# Side-chain recognition between a minibinder and a dihydroneopterin aldolase

The target, 7,8-dihydroneopterin aldolase from Kaistia: MTDRIFINDLRFFGFHGVLPEEAVLGQRFRVDITAELDLAEAGRTDDLTKTVHYGEMAVLIEEIGRTHRYKLIEALAEAIAKAVFETYPPVERLTVRVTKPEAPVPLATGVISIEIERERPRD

The starting minibinder, 92 residues long: RSELGREFERRLREVGIELSDDEGEYIELTAEQLDRLAKILAEVFVPPGERQKMYESLRRYFRRSTHPETKSRRLLVETLRRYAEAIERARQ

Folding the sequences together gives this model.
């Protein structure tokens, strides 16, 4: 029931994973996010201050993915959500999907993703 | 462009792994090619005294990710090129 900003197909090379070899070799990750906020005033007034700078948000997310190191992609997703809420007060709800296209699993096909949905923390 | 990175790509060609210009392309590697990749990584980037441990670790890592029916795995060209960079960084 609220407006959305989508930032999809953010790709970065990162070192997340539980295996020691993942920390050394790295692999490609993909992040997709949906940020829910009210865009009506920004649209009516053409006022940059009434929305969020989604280009900067994309850069922030990519930097976290590239420079941080977590064992679990769930933890990476939580860190992204925390940073977005702290940096962009208008965002009311965030969906974060993290994908490991090259996950070290014995599968012919399929792609592993996790997705979290978080509301802005109260207080 | 590092000398070790060029050596790595030469070694890859010696075992039949030719990297295209399309970094978004997948390369399908057999279990045997993955074993050879692990050996190349250990030999090119790791001091002689640690090569066996590194080889065994990488071989186990690559083997757990091969498809059970085809006995192969796909990796992005980009990922293979980045292995040289990642190992060089870890050595510093």
């Amino acid at each position: 029931m609220t407006d959305r900003i989508f930032i999809n197909d953010l790709r970065f090379f990162g070192f997340h994973g539980v295996l020691p070899e993942e920390a050394v070799l790295g692999q490609r990750f993909r992040v997709d996010i949906t940020a829910e906020l009210d865009l009506a005033e920004a649209g009516r007034t053409d006022d940059l201050t009434k929305t969020v700078h989604y280009g900067e948000m994309a850069v922030l997310i990519e930097e976290i993915g590239r420079t941080h190191r977590y064992k679990l992609i769930e933890a990476l997703a939580e860190a992204i959500a925390k940073a977005v809420f702290e940096t962009y007060p208008p965002v009311e709800r965030l969906t974060v999907r993290v994908t490991k296209p090259e996950a070290p699993v014995p599968l012919a096909t399929g792609v592993i993703s996790i997705e979290i949905e978080r509301e802005r923390p109260r207080d | 462009r590092s000398e070790l990175g060029r050596e790595f790509e030469r070694r890859l060609r010696e075992v039949g792994i030719e990297l295209s210009d399309d970094e978004g392309e997948y390369i399908e590697l057999t279990a045997e090619q993955l074993d050879r990749l692990a050996k190349i990584l250990a030999e090119v980037f790791v001091p002689p005294g640690e090569r066996q441990k590194m080889y065994e670790s990488l071989r186990r890592y690559f083997r757990r990710s091969t498809h059970p029916e085809t006995k192969s795995r796909r990796l992005l060209v980009e990922t293979l090129r980045r292995y040289a960079e990642a190992i060089e960084r870890a050595r510093q």

All structures and effects on binding described here are a computational model's plausible estimates, and none has been measured.

The site on the target comprises a helical patch (Glu21, Glu22, Val24 and Leu25), the nearby loop residues Phe15 and Leu19, the strand residues Phe13 and Arg28, and a loop running from Pro101 to Ala108. The binder meets it with helix 3, the following loop, strand 2 and helix 4. Each variant is made from the running best, initially the starting design, and compared with it.

## Around the target's Arg28 and Glu102

Leu76 to Tyr, placed in the binder's strand 2, seems inconsequential for predicted binding. Both side chains lie against target Arg28 and Glu102, and the backbone hydrogen bond to Glu102 persists. The ring also reaches target Pro101, and binder Arg89 meets target Phe15, but the added contact brings no evident benefit. Leu76 stays.

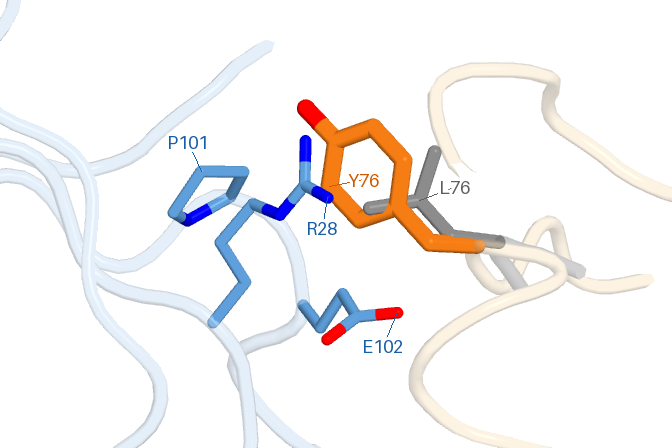
Leu76 to Tyr, with the old side chain in gray, the new one in orange, and target Arg28, Pro101 and Glu102 in blue. Here and below, any dashes link polar atoms that lie close in one sampled model; some don't hold up in repeat predictions, and the text doesn't count them.

If Arg82 in binder helix 4 is changed to Gly, binding is predicted to improve. The arginine rests on target Phe13 but holds its positive charge close to that of target Arg28. Glycine only grazes Phe13, so relief from repulsion plausibly outweighs the lost packing. Elsewhere, binder Leu41 and Phe45 join the target's helical patch, while binder His67 leaves target Leu107 and binder Thr79 leaves Phe13. This variant becomes the running best.

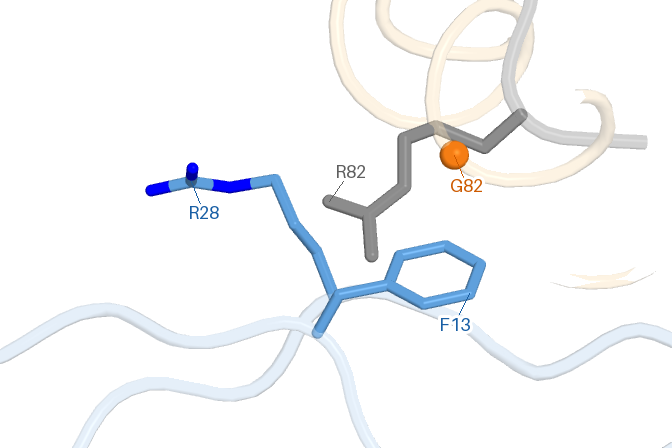
Arg82 to Gly, beside target Phe13 and Arg28.

Next to the running best, the Leu75 to Ile variant is predicted to bind worse. Either residue, in binder strand 2, merely brushes target Glu102. Binder Arg74 gains a hydrogen bond to the backbone of target Ala108, while binder Pro68 loses its contact with target Pro106. Branching closer to the backbone may disturb the strand, but the direct contacts do not explain the result.

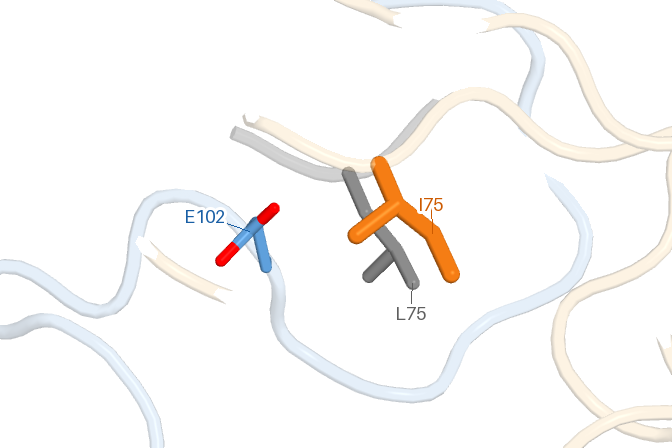
Leu75 to Ile, beside target Glu102.

According to the model, Leu75 to Met together with Glu78 to Tyr likely diminishes binding. Methionine, like leucine, hardly engages target Glu102. In binder helix 4, Glu78 lies against target Arg28 and forms a salt bridge with it. Tyrosine gives up that charge pairing to pack against target Phe12, Phe13 and Arg28 and hydrogen-bond to the Phe13 backbone. The lost salt bridge is a plausible cause, although the effects of the two replacements cannot be separated. Neither is kept.

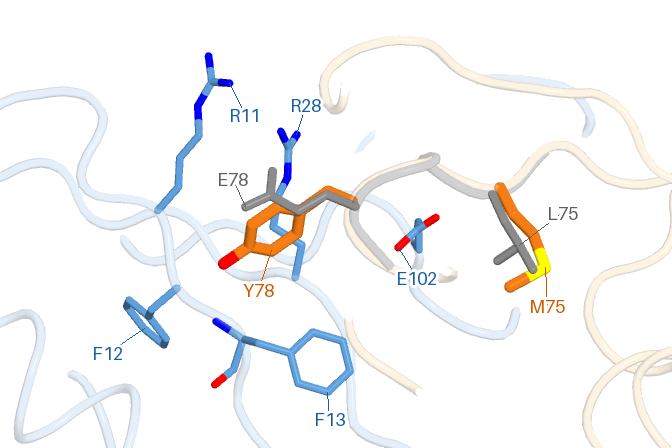
Leu75 to Met and Glu78 to Tyr, with target Arg11, Phe12, Phe13, Arg28 and Glu102.

## The face of binder helix 3

Ser57 to Arg, applied to the running best, yields what is expected to be a looser binder. The serine's hydrogen bond to target Glu21 becomes a salt bridge, and neighboring binder Leu58 loses its contact with that glutamate. The new ion pair may not repay the lost packing and the cost of ordering a long, flexible side chain. Ser57 stays.

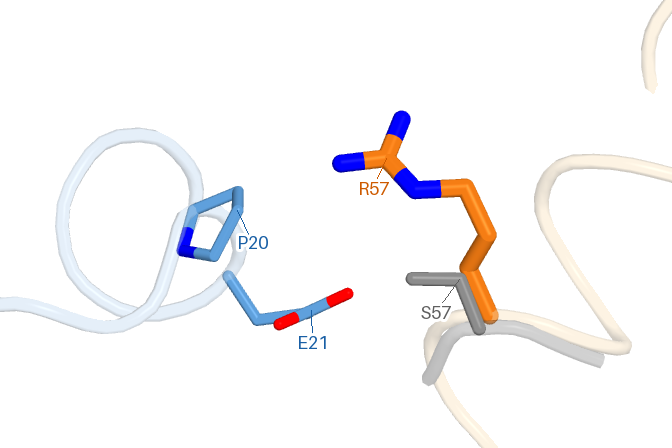
Ser57 to Arg, near target Pro20 and Glu21.

The predicted effect of Tyr61 to His is strongly affinity-reducing. The binder's tyrosine spans target Leu19, Glu21, Glu22, Leu25 and Pro104, linking the helical patch to the long loop. With histidine, the model finds no reliable placement for the binder, so there are no new contacts to compare. The smaller, more polar ring presumably cannot fill this central position.

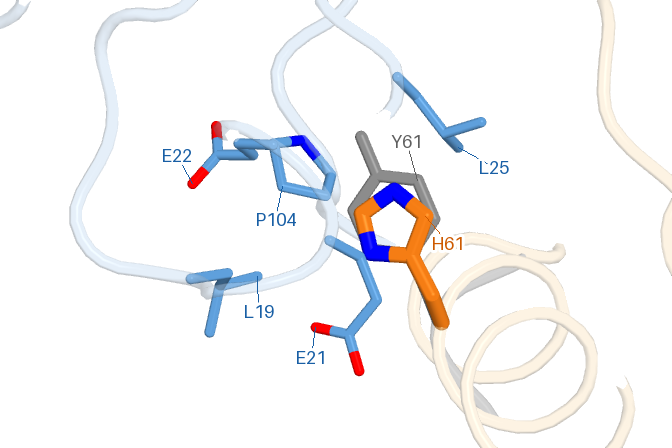
Tyr61 to His, among target Leu19, Glu21, Glu22, Leu25 and Pro104.

Arg64 to Glu and Ser65 to Trp, placed together in the running best, seem highly unfavorable to modelled binding. Binder Arg64 normally leans on target Leu19, and Ser65 fits against target Pro104 and Val105. The variant has no trustworthy bound arrangement. The charge reversal, crowding by the rigid indole, or both could be responsible, and the pair is discarded.

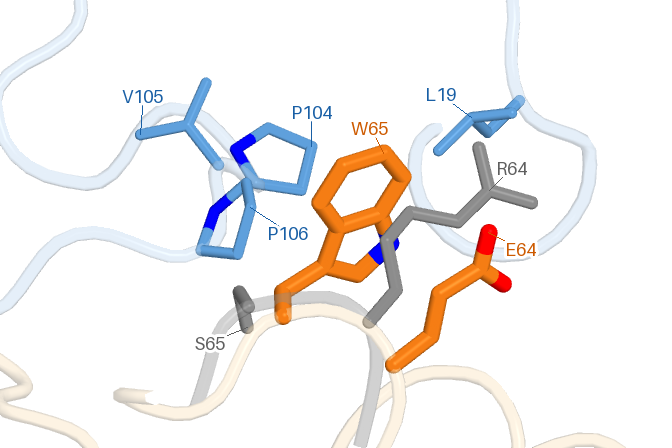
Arg64 to Glu and Ser65 to Trp, with target Leu19, Pro104, Val105 and Pro106.

## Binder helix 4 and the margins of the interface

If Gly82 is changed to Pro, binding is expected to be severely compromised. The binder's glycine makes only glancing contact with target Phe13, yet the proline variant cannot be placed with confidence. Proline also avoids the charge repulsion of arginine, but it lacks a backbone amide hydrogen and probably distorts helix 4. Gly82 remains.

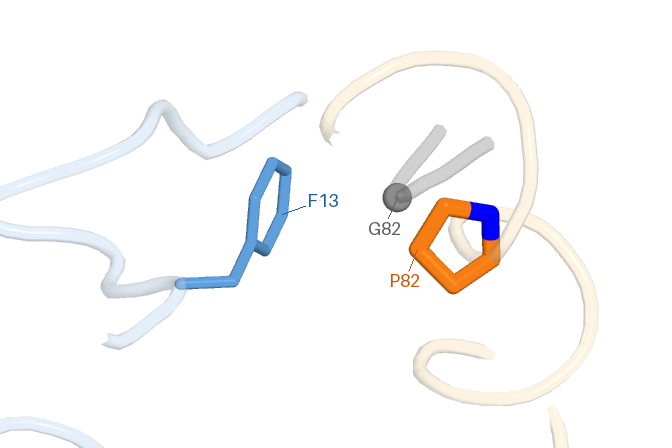
Gly82 to Pro, laid onto the earlier design's pose, beside target Phe13.

Compared with the running best, the Tyr26 to Glu variant is predicted to bind about equally well. Tyr26, in binder strand 1, only skims target Glu102, and the glutamate makes no persistent contact with the target. Binder His67 regains contact with target Leu107. Position 26 appears peripheral in this design, and the tyrosine is retained.

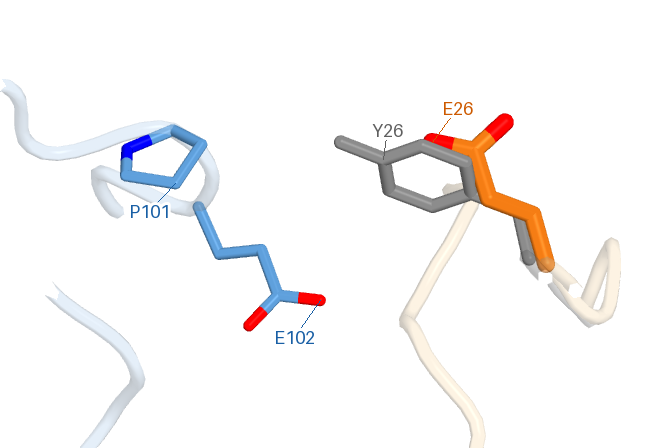
Tyr26 to Glu, near target Pro101 and Glu102.

From what the model says, His67 to Phe likely weakens binding. From the binder loop after helix 3, histidine touches target Ala108, whereas phenylalanine covers Pro106 and Leu107 as well. Meanwhile, binder Leu76 loses its packing against target Arg28. The wider local contact may come at the expense of fit elsewhere, or the polarity of histidine may matter. His67 stays.

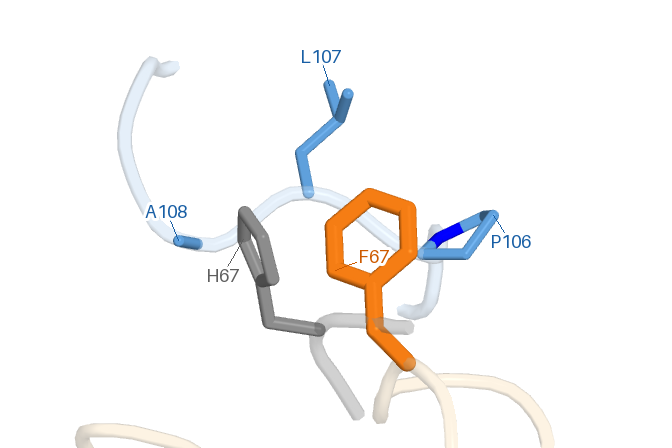
His67 to Phe, with target Pro106, Leu107 and Ala108.

Ala86 to Trp, applied to binder helix 4, yields a far looser binder in the prediction. The alanine's methyl group nestles against target Phe15 and Leu25, and with tryptophan no dependable complex emerges. The likely reason is that the helix approaches the target too closely here to admit an indole.

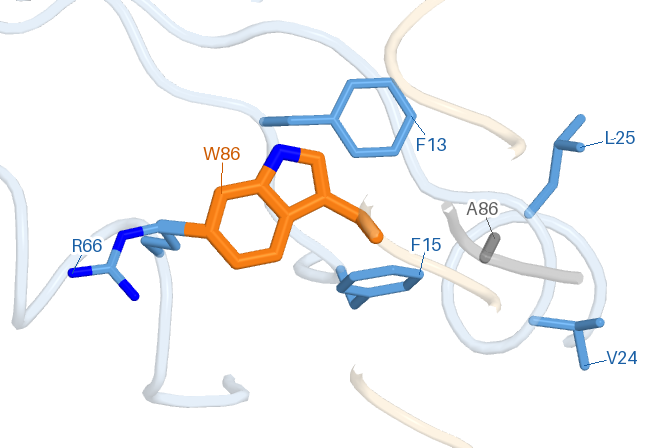
Ala86 to Trp, among target Phe13, Phe15, Val24, Leu25 and Arg66.

## The polar surface of strand 2 and helix 4

Glu78 to Asn is computed to be affinity-reducing. The binder's asparagine still lies against target Arg28, but offers a neutral hydrogen bond in place of the salt bridge. Binder Pro68 also parts from target Pro106. Like the earlier variant containing Tyr78, this one is consistent with a preference for negative charge opposite Arg28, and Glu78 is kept.

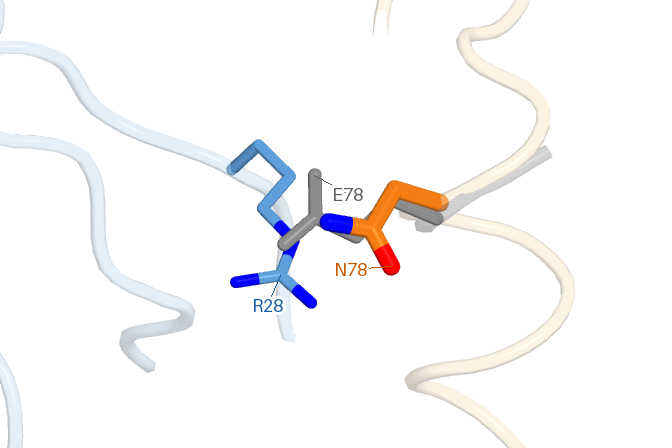
Glu78 to Asn, opposite target Arg28.

Leu75 to Lys, placed in the running best, seems very unfavorable to predicted binding. The leucine scarcely meets target Glu102, and although lysine might be expected to pair with that acid, the model settles on no convincing complex. Together with the isoleucine variant, this suggests that leucine supports the binder's local structure, a role its target contacts cannot establish.

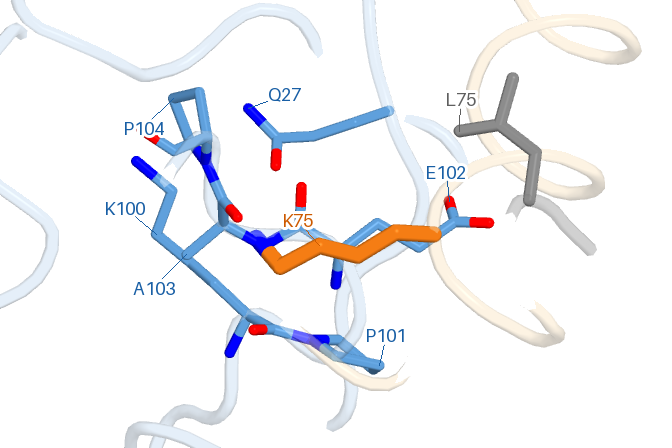
Leu75 to Lys, laid onto the earlier design's pose, with target Gln27 and Lys100 through Pro104.

If Thr79 in binder helix 4 is changed to Arg, predicted binding is greatly impaired. Threonine both packs against target Glu102 and hydrogen-bonds to it, whereas the arginine variant has no well-defined binding mode. Its charge complements Glu102, but it may be too long for the space and could be repelled by target Arg28. Thr79 stays.

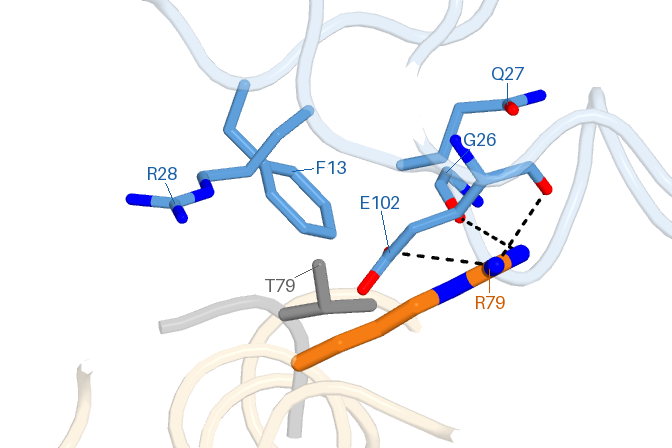
Thr79 to Arg, with target Phe13, Gly26, Gln27, Arg28 and Glu102.

## From the target's long loop to its helical patch

Next to the running best, the Ser65 to Met variant is predicted to bind better. In binder helix 3, serine contacts target Pro104 and Val105, while methionine rests on Pro104 alone. Nearby, binder His67 picks up target Leu107, and binder Arg73 gains packing against target Glu102 and a hydrogen bond to the backbone of target Ala103. Binder Leu41 and Phe45 withdraw from the helical patch.

A flexible, nonpolar side chain may suit the proline ring and let the binder settle along the loop. Tryptophan may be too rigid to do the same, although it appears only alongside a second replacement. Met65 joins Gly82 in the running best.

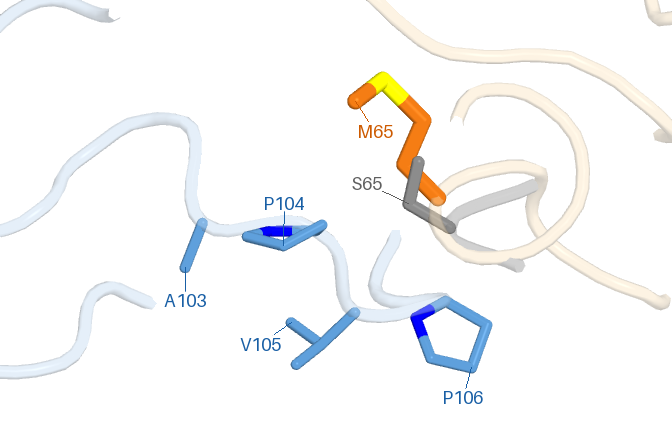
Ser65 to Met, along target Ala103, Pro104, Val105 and Pro106.

By the model's account, Thr79 to Trp likely diminishes binding a great deal. The indole lies against target Gln27 and Glu102, but the threonine's hydrogen bond is gone and the binder shifts on the target. Binder Met54, Leu58 and Tyr83 gain contact with target Val24, Glu21 and Phe13, respectively, while binder Phe62 leaves target Leu25, and binder Arg73 and Leu75 lose packing against Glu102. As with arginine, a large side chain seems unable to stand in for a compact hydrogen-bonding one. Thr79 is retained.

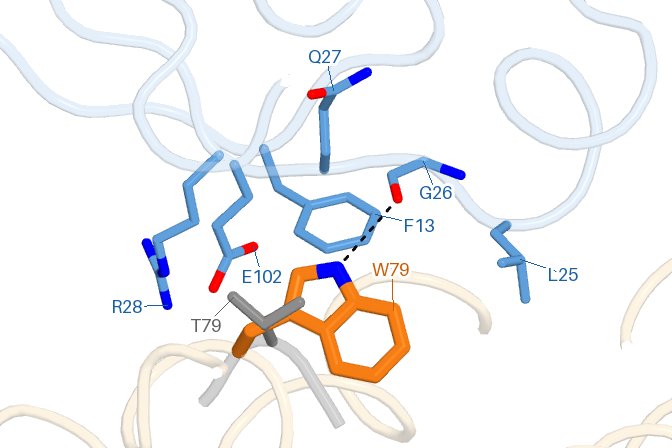
Thr79 to Trp, with target Phe13, Leu25 through Arg28, and Glu102.

Leu76 to Ser and Ile87 to Met, applied together, yield a binder predicted to be tighter. In strand 2, serine gives up the leucine's packing against target Arg28 but keeps the backbone hydrogen bond to target Glu102. In helix 4, isoleucine touches only target Leu25, whereas the longer methionine also reaches Val24. Binder Arg73 gains a hydrogen bond to the Glu102 backbone. Fuller coverage of the nonpolar patch and a small polar residue amid charged neighbors are both plausible benefits, but neither replacement can be credited alone. Both are carried forward.

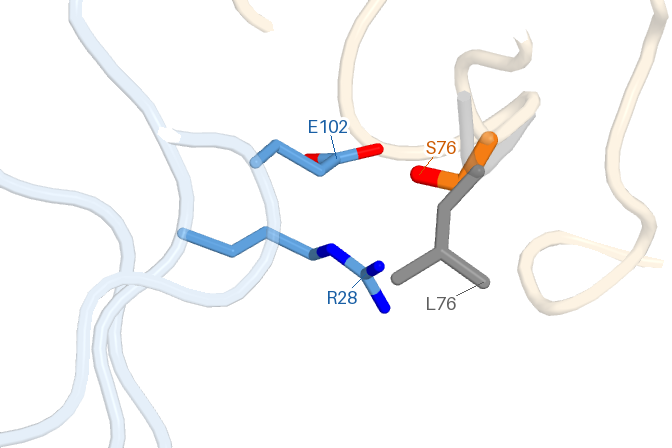
Leu76 to Ser, beside target Arg28 and Glu102.

## The interface as a whole

The best design overall carries Arg82 to Gly, Ser65 to Met, Leu76 to Ser and Ile87 to Met. It is predicted to bind far better than the starting design, and its interface is modelled with confidence.

Its sequence: RSELGREFERRLREVGIELSDDEGEYIELTAEQLDRLAKILAEVFVPPGERQKMYESLRRYFRRMTHPETKSRRLSVETLRGYAEAMERARQ

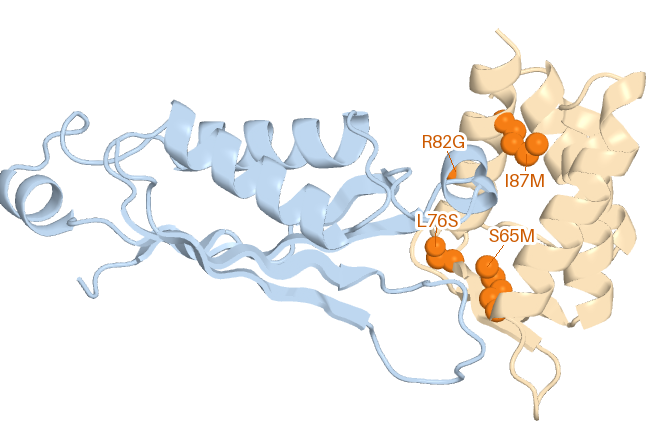
The final complex, with the target in pale blue, the binder in pale orange, and side chains that differ from the start as orange spheres.

The predictions favor a binder that covers the target's Leu25 and Pro104 with aromatic and nonpolar side chains. A large aromatic residue at position 61, here tyrosine, bridges the two. Binder Leu58, Phe62, Tyr83 and Met87 gather around Leu25, flexible Met65 lies on Pro104, and small Ala86 fits against target Phe15.

The favored polar contacts center on target Glu102, which takes a hydrogen bond from compact binder Thr79 and backbone hydrogen bonds involving binder Arg73 and position 76, where the side chain can vary. Near target Arg28, the model prefers glutamate at binder position 78, although the final complex shows packing there without the salt bridge, and glycine over arginine at 82. At the edges, it favors binder Ser57 opposite target Glu21 and binder His67 against target Leu107 and Ala108.

The predictions argue against bulky residues at binder positions 79 and 86, proline at 82, a smaller polar ring at 61, and replacing Leu75, however little it touches the target. They also give no reason to pursue an extra salt bridge or a wider aromatic contact at the expense of the surrounding fit.